Engineer: What surface does this minibinder cover?

Analyst: A mostly helical patch, with adjoining loops, on a TetR family transcriptional regulator from Actinomycetes. The complexes are modelled, so structures and binding outcomes alike are predictions, not measurements.

Engineer: The target sequence is MSQREDLLAGAKKCLVEKGYGKTTARDIAAVSGAHLASIGYHFGSKDKLMNTAVIEATSDWGDIFGNALQASRAERPSQRLRALFETLFASVPEHHDLMVAGVQAFGQAQFDEDIAAPLLEGLREARREMAALLLDLSPEEVDDATAAGLGSILYNLVTGYVLQYLVEPDGLPSPDQAVEGLHRLVQPGPA

The 65-residue binder starts as SDEFADDVREIWKFYREKEGSDPEARKKQSNFVVRFYLDETNKKELTDEERERLSRLLDEVFAES

The first round puts glutamine in place of Asp7 and leucine in place of Ile11. Gain, loss or neutral?

Analyst: A large predicted loss. On the binder's first helix, Asp7 forms a salt bridge with target Arg26, and Ile11 rests against target Ala37. The variant has no reliable placement. Losing the charge may matter, but the swaps aren't separated.

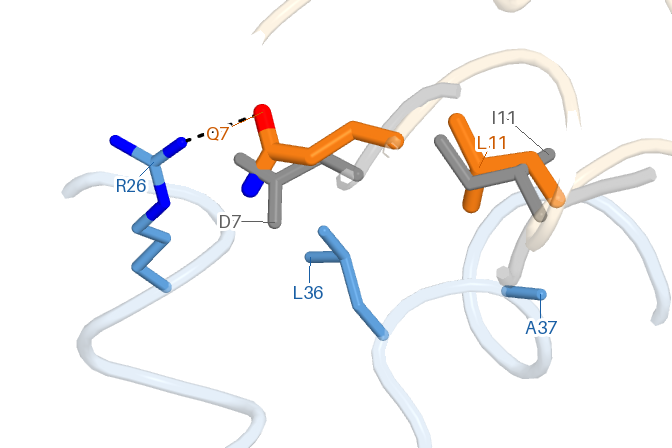
Glutamine in place of Asp7 and leucine in place of Ile11, old side chains gray and new orange, with target Arg26, Leu36 and Ala37 in blue. Throughout, dashed lines are the polar contacts of just the one model drawn; a bond that most other predictions lack is treated as absent in the text.

Engineer: What do tryptophan in place of Asp7 and tyrosine in place of Glu19 do?

Analyst: They impair predicted binding. Tryptophan lies against target Arg26 and Leu36 but cannot form the salt bridge. Position 19 still touches target Tyr41, whose backbone loses its hydrogen bond with binder Tyr15. Either loss could contribute.

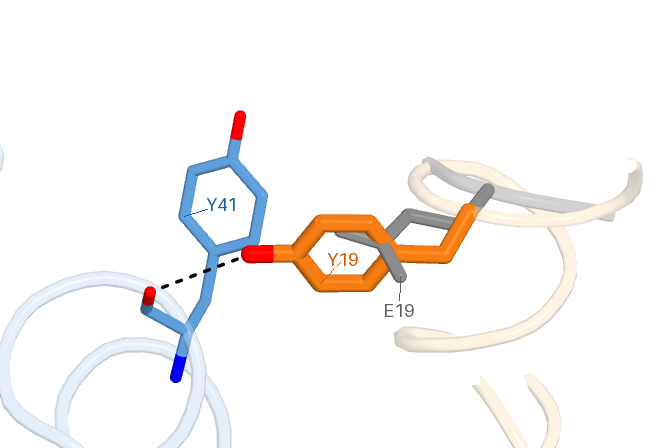
Tyrosine in place of Glu19, with target Tyr41.

Engineer: With phenylalanine in place of Tyr15, does the binder retain less affinity?

Analyst: No, it is predicted to hold more, and becomes the current lead. Tyrosine hydrogen-bonds to the backbone of target Gly40 and Tyr41. Phenylalanine, lacking the hydroxyl, simply packs against them, while binder Phe32 gains contact with target Leu36. Perhaps the ring settles better without a hydroxyl to accommodate.

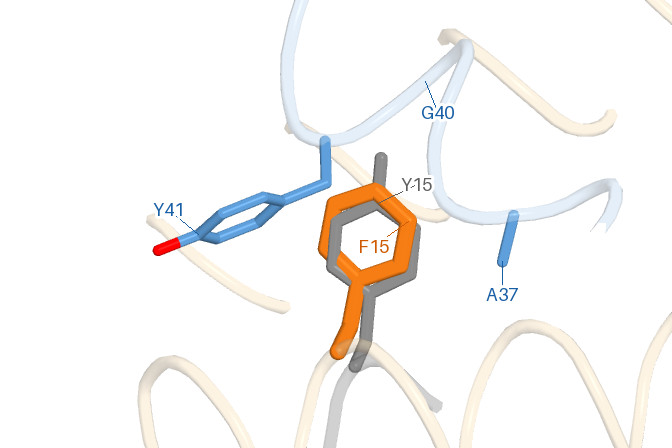
Phenylalanine in place of Tyr15, with target Ala37, Gly40 and Tyr41.

Engineer: Is binding stronger with glutamate in place of Asp7 and proline in place of Leu46?

Analyst: No, it is modelled as equivalent, so neither is kept. The longer glutamate preserves the bridge to target Arg26 and reaches target Leu36. Binder position 46, in a loop, makes no lasting contact either way.

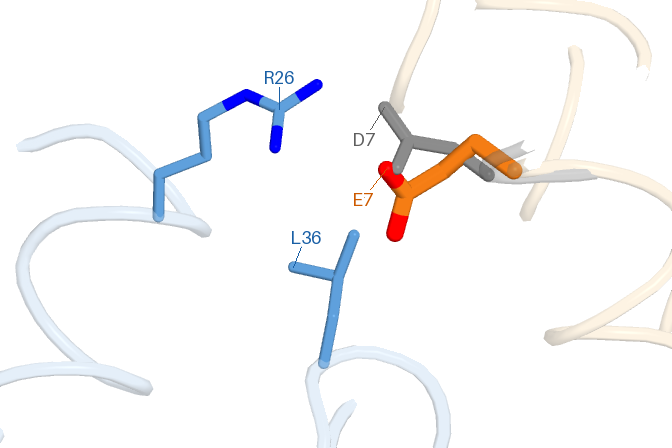
Glutamate in place of Asp7, with target Arg26 and Leu36.

Engineer: Were the binder to carry valine in place of Glu19 and glutamine in place of Arg35, how would it fare?

Analyst: Likely worse than the current lead. The positions still touch target Tyr41 and Ser45 respectively, but binder Phe32 loses target Leu36. Valine's poor fit to helices or the altered charges might be responsible.

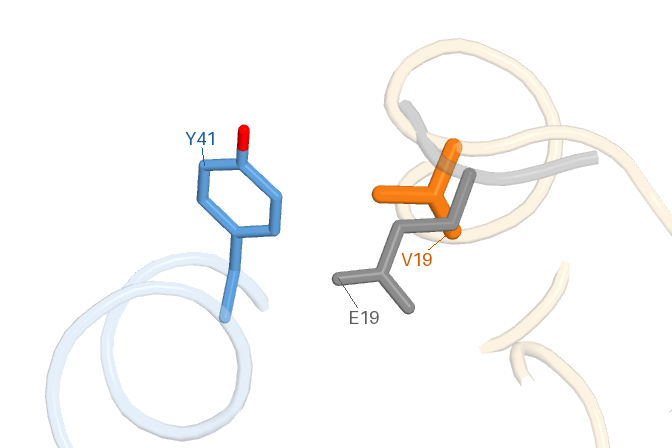
Valine in place of Glu19, with target Tyr41.

Engineer: Any binding benefit from threonine in place of Phe14?

Analyst: None, it's a predicted liability. This first-helix ring spans target His35, Ala37, Ser38 and Tyr41, whereas threonine reaches only Ala37. Binder Ile11 picks up target Leu36, apparently too little compensation.

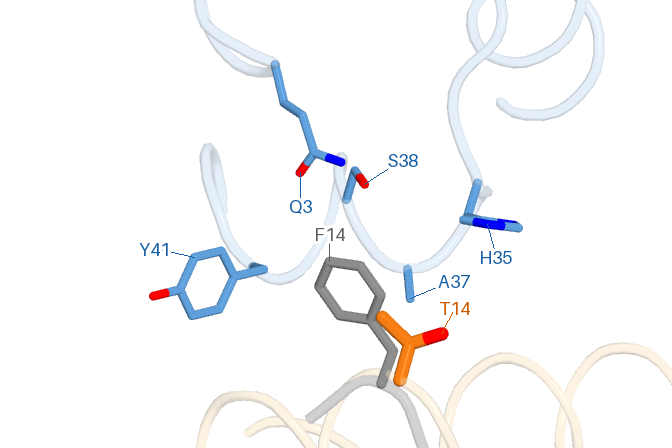
Threonine in place of Phe14, with target His35, Ala37, Ser38 and Tyr41.

Engineer: How would you label glycine in place of Glu10 with histidine in place of Asn31?

Analyst: A predicted gain, and both carry forward. Position 10 only grazes target His35, before and after. On the second helix, histidine brushes target Gly44, where asparagine has no stable contact. Such faint contacts don't explain the gain.

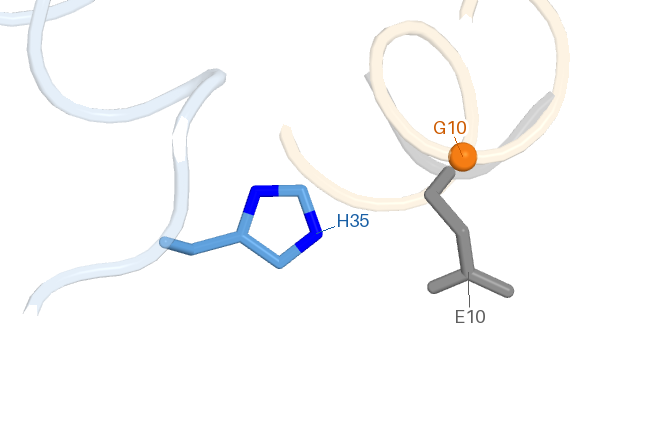
Glycine in place of Glu10, with target His35.

Engineer: What does asparagine in place of Gly10 do?

Analyst: It leaves predicted binding unchanged, so glycine stays. Both merely skim target His35, suggesting this position contributes little directly.

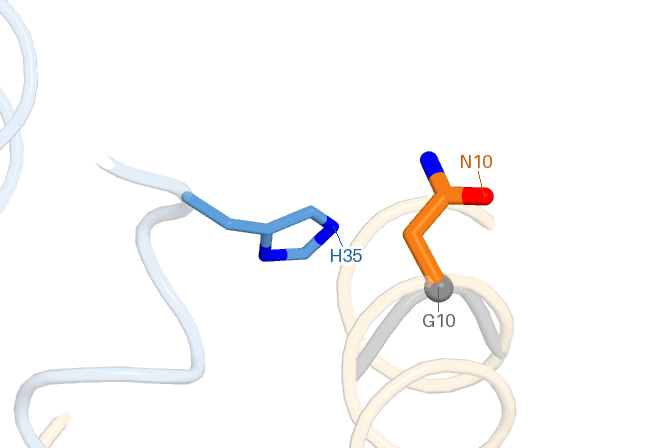
Asparagine in place of Gly10, with target His35.

Engineer: Does isoleucine in place of Phe14 leave less affinity?

Analyst: Yes, less is predicted. Isoleucine keeps target His35 and Ala37 but misses Ser38 and Tyr41, although binder Ile11 again gains target Leu36. Being hydrophobic seems insufficient without the ring's breadth.

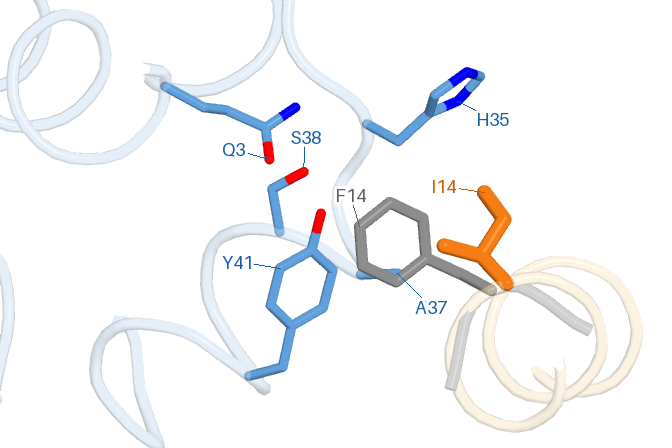
Isoleucine in place of Phe14, with target His35, Ala37, Ser38 and Tyr41.

Engineer: Do asparagine in place of Gly10 and tyrosine in place of Phe36 make a stronger binder?

Analyst: No, a computed equivalent, and the current lead stands. Position 10 still skims target His35. On the second helix, tyrosine keeps target Ala25 and Leu36 and hydrogen-bonds to Arg26, but binder Glu40 loses its salt bridge to that arginine. The changes may cancel.

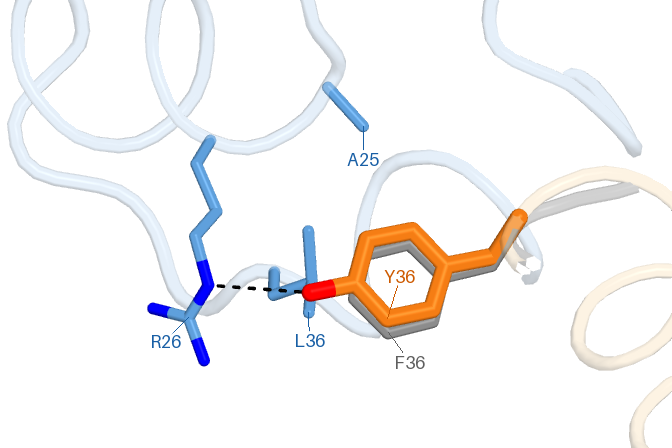
Tyrosine in place of Phe36, with target Ala25, Arg26 and Leu36.

Engineer: How would the binder fare with glutamine in place of Phe15?

Analyst: Likely far worse. The ring now covers target Ala37, Gly40 and Tyr41, while the flexible, polar glutamine holds no lasting contact. This lone swap suggests that the ring's packing is central.

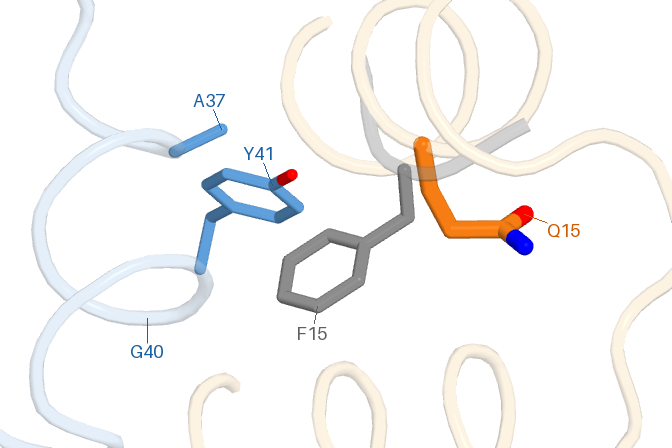
Glutamine in place of Phe15, with target Ala37, Gly40 and Tyr41.

Engineer: Any benefit from glutamate in place of Asp7 with alanine in place of Gln29?

Analyst: Yes, a predicted benefit, and both join the current lead. Glutamate keeps the bridge to target Arg26 and adds Leu36, while binder Phe32 gains target Ala37. Position 29 has no steady contact either way, though alanine may stabilize its helix. Glutamate brings no gain when paired with proline at 46, so it can't take sole credit.

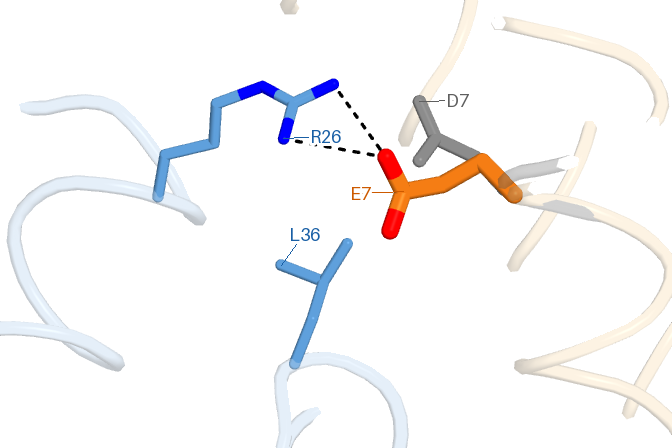
Glutamate in place of Asp7, with target Arg26 and Leu36.

Engineer: Gain, loss or neutral for glutamine in place of Phe32 with tyrosine in place of Phe36?

Analyst: A large predicted loss. Binder Phe32 covers target Leu36, Ala37, Ile39 and Gly40, and binder Phe36 meets target Arg26 and Leu36. The variant has no dependable docking. Since tyrosine is tolerated in an earlier round, suspicion falls on polar glutamine facing a nonpolar patch, though it isn't isolated.

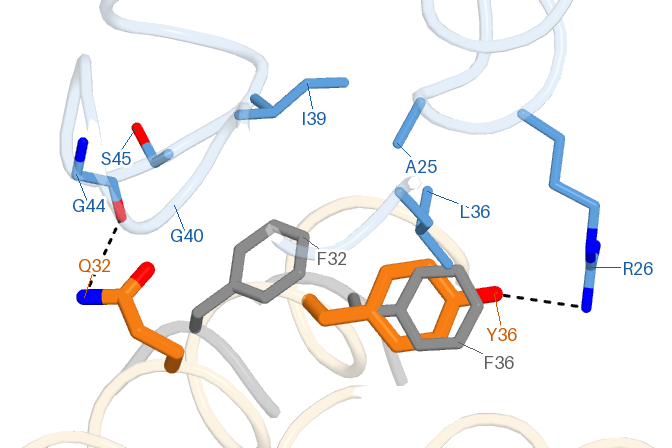
Glutamine in place of Phe32 and tyrosine in place of Phe36, with target Ala25, Arg26, Leu36, Ile39 and Gly40.

Engineer: Explain what aspartate in place of Phe32 and leucine in place of Asp39 do.

Analyst: They severely impair predicted binding, leaving the binder's placement uncertain. Binder Asp39 hydrogen-bonds to the backbone of target Ala25 and pairs with target Lys46, and leucine's side chain can do neither. Aspartate at 32 would also bring charge to the nonpolar patch. Either could be costly.

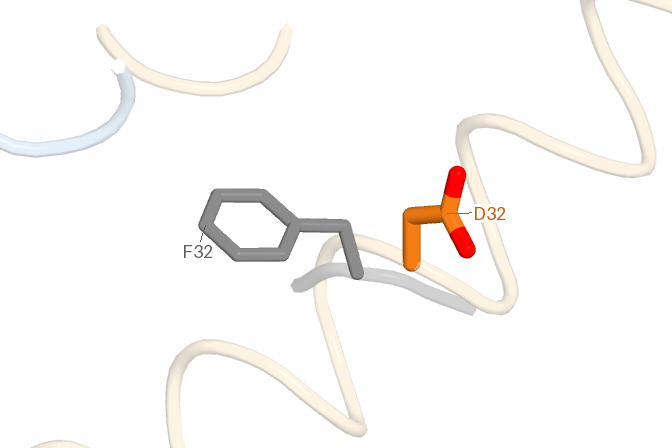
Aspartate in place of Phe32, with the old binder laid onto the new pose and no target residue near enough to draw.

Engineer: Does glutamine in place of Lys18 leave less affinity?

Analyst: No, about the same is expected, and lysine stays. Both lean on target Tyr41 from the first helix, so the charge seems dispensable.

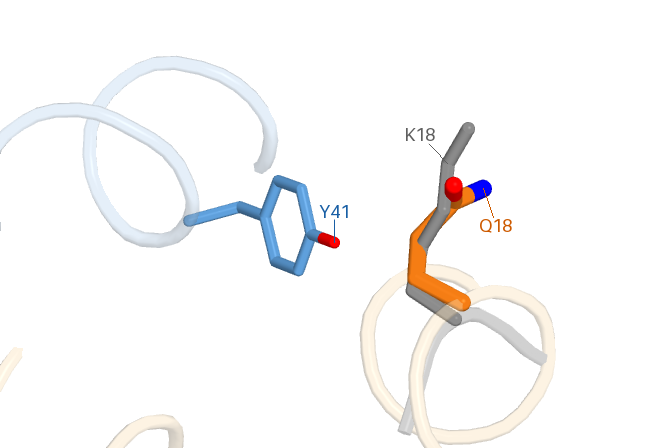
Glutamine in place of Lys18, with target Tyr41.

Engineer: Is binding stronger with aspartate in place of Phe14 and threonine in place of Asp39?

Analyst: No, it is predicted to be far weaker, with no convincing bound arrangement. The binder gives up both the ring spanning target His35, Ala37, Ser38 and Tyr41 and the acid paired with target Lys46. Their shares can't be separated.

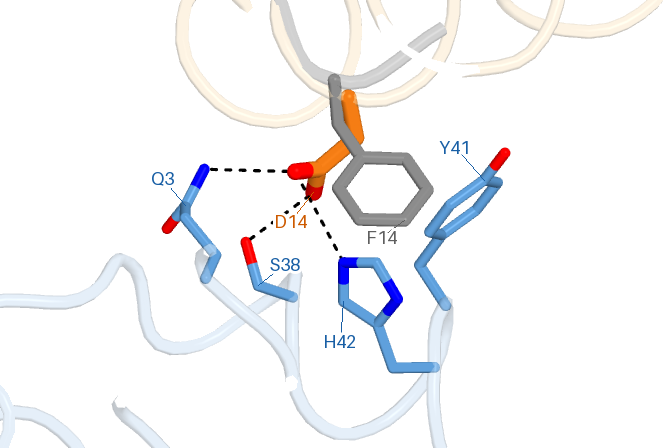
Aspartate in place of Phe14, with the old binder laid onto the new pose, beside target Gln3, Ser38, Tyr41 and His42.

Engineer: How would glutamine in place of Glu7 and asparagine in place of Asp39 fare?

Analyst: Likely far worse than the current lead. Glutamine trades the salt bridge with target Arg26 for a hydrogen bond and loses Leu36. Asparagine loses the bond to target Ala25 and the bridge to Lys46, only grazing that lysine and target Asp47. These amides are about the size of the acids, which points to charge mattering at one or both positions.

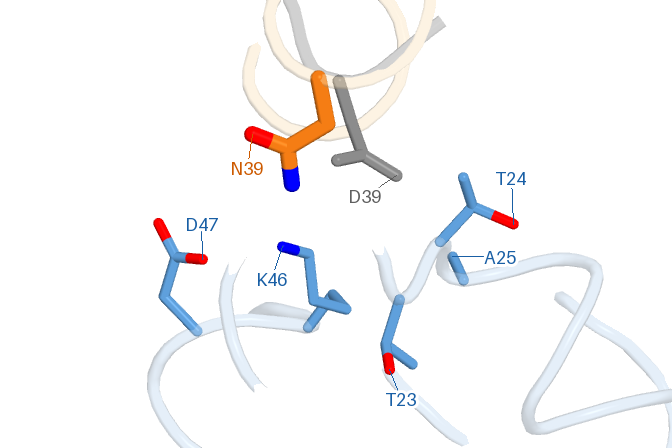
Asparagine in place of Asp39, with target Ala25, Lys46 and Asp47.

Engineer: Which design comes out best?

Analyst: The one with glutamate in place of Asp7, glycine in place of Glu10, phenylalanine in place of Tyr15, alanine in place of Gln29 and histidine in place of Asn31. It is predicted to bind far better than the start, with a confidently modelled interface.

Its sequence is SDEFADEVRGIWKFFREKEGSDPEARKKASHFVVRFYLDETNKKELTDEERERLSRLLDEVFAES

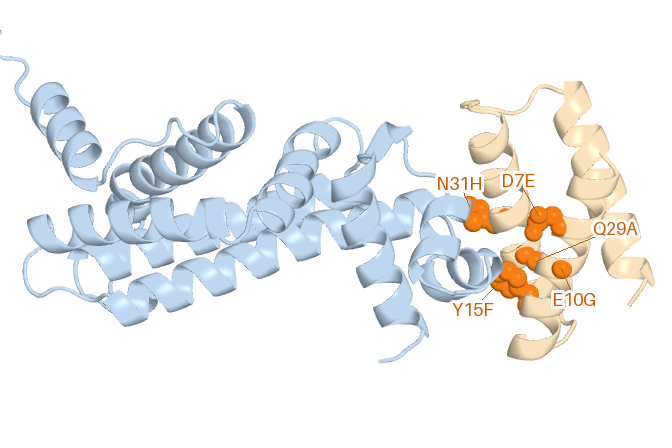
The whole final complex, target pale blue and binder pale orange, with side chains that differ from the start as orange spheres.

Engineer: So what does this target want from a binder?

Analyst: The predictions favor an aromatic core flanked by acids. Binder Phe14, Phe15 and Phe32 cover the target from His35 to Tyr41, with phenylalanine preferred over tyrosine at 15. Binder Phe36 adds packing, and tyrosine appears tolerable there. Binder Glu7 and Glu40 pair with target Arg26, and binder Asp39 with target Lys46, while positions 10 and 18 allow some variation. The predictions argue against replacing the core rings with smaller or polar side chains, and against removing the acids at 7 and 39, although the evidence for those acids and for Phe32 comes only from paired swaps.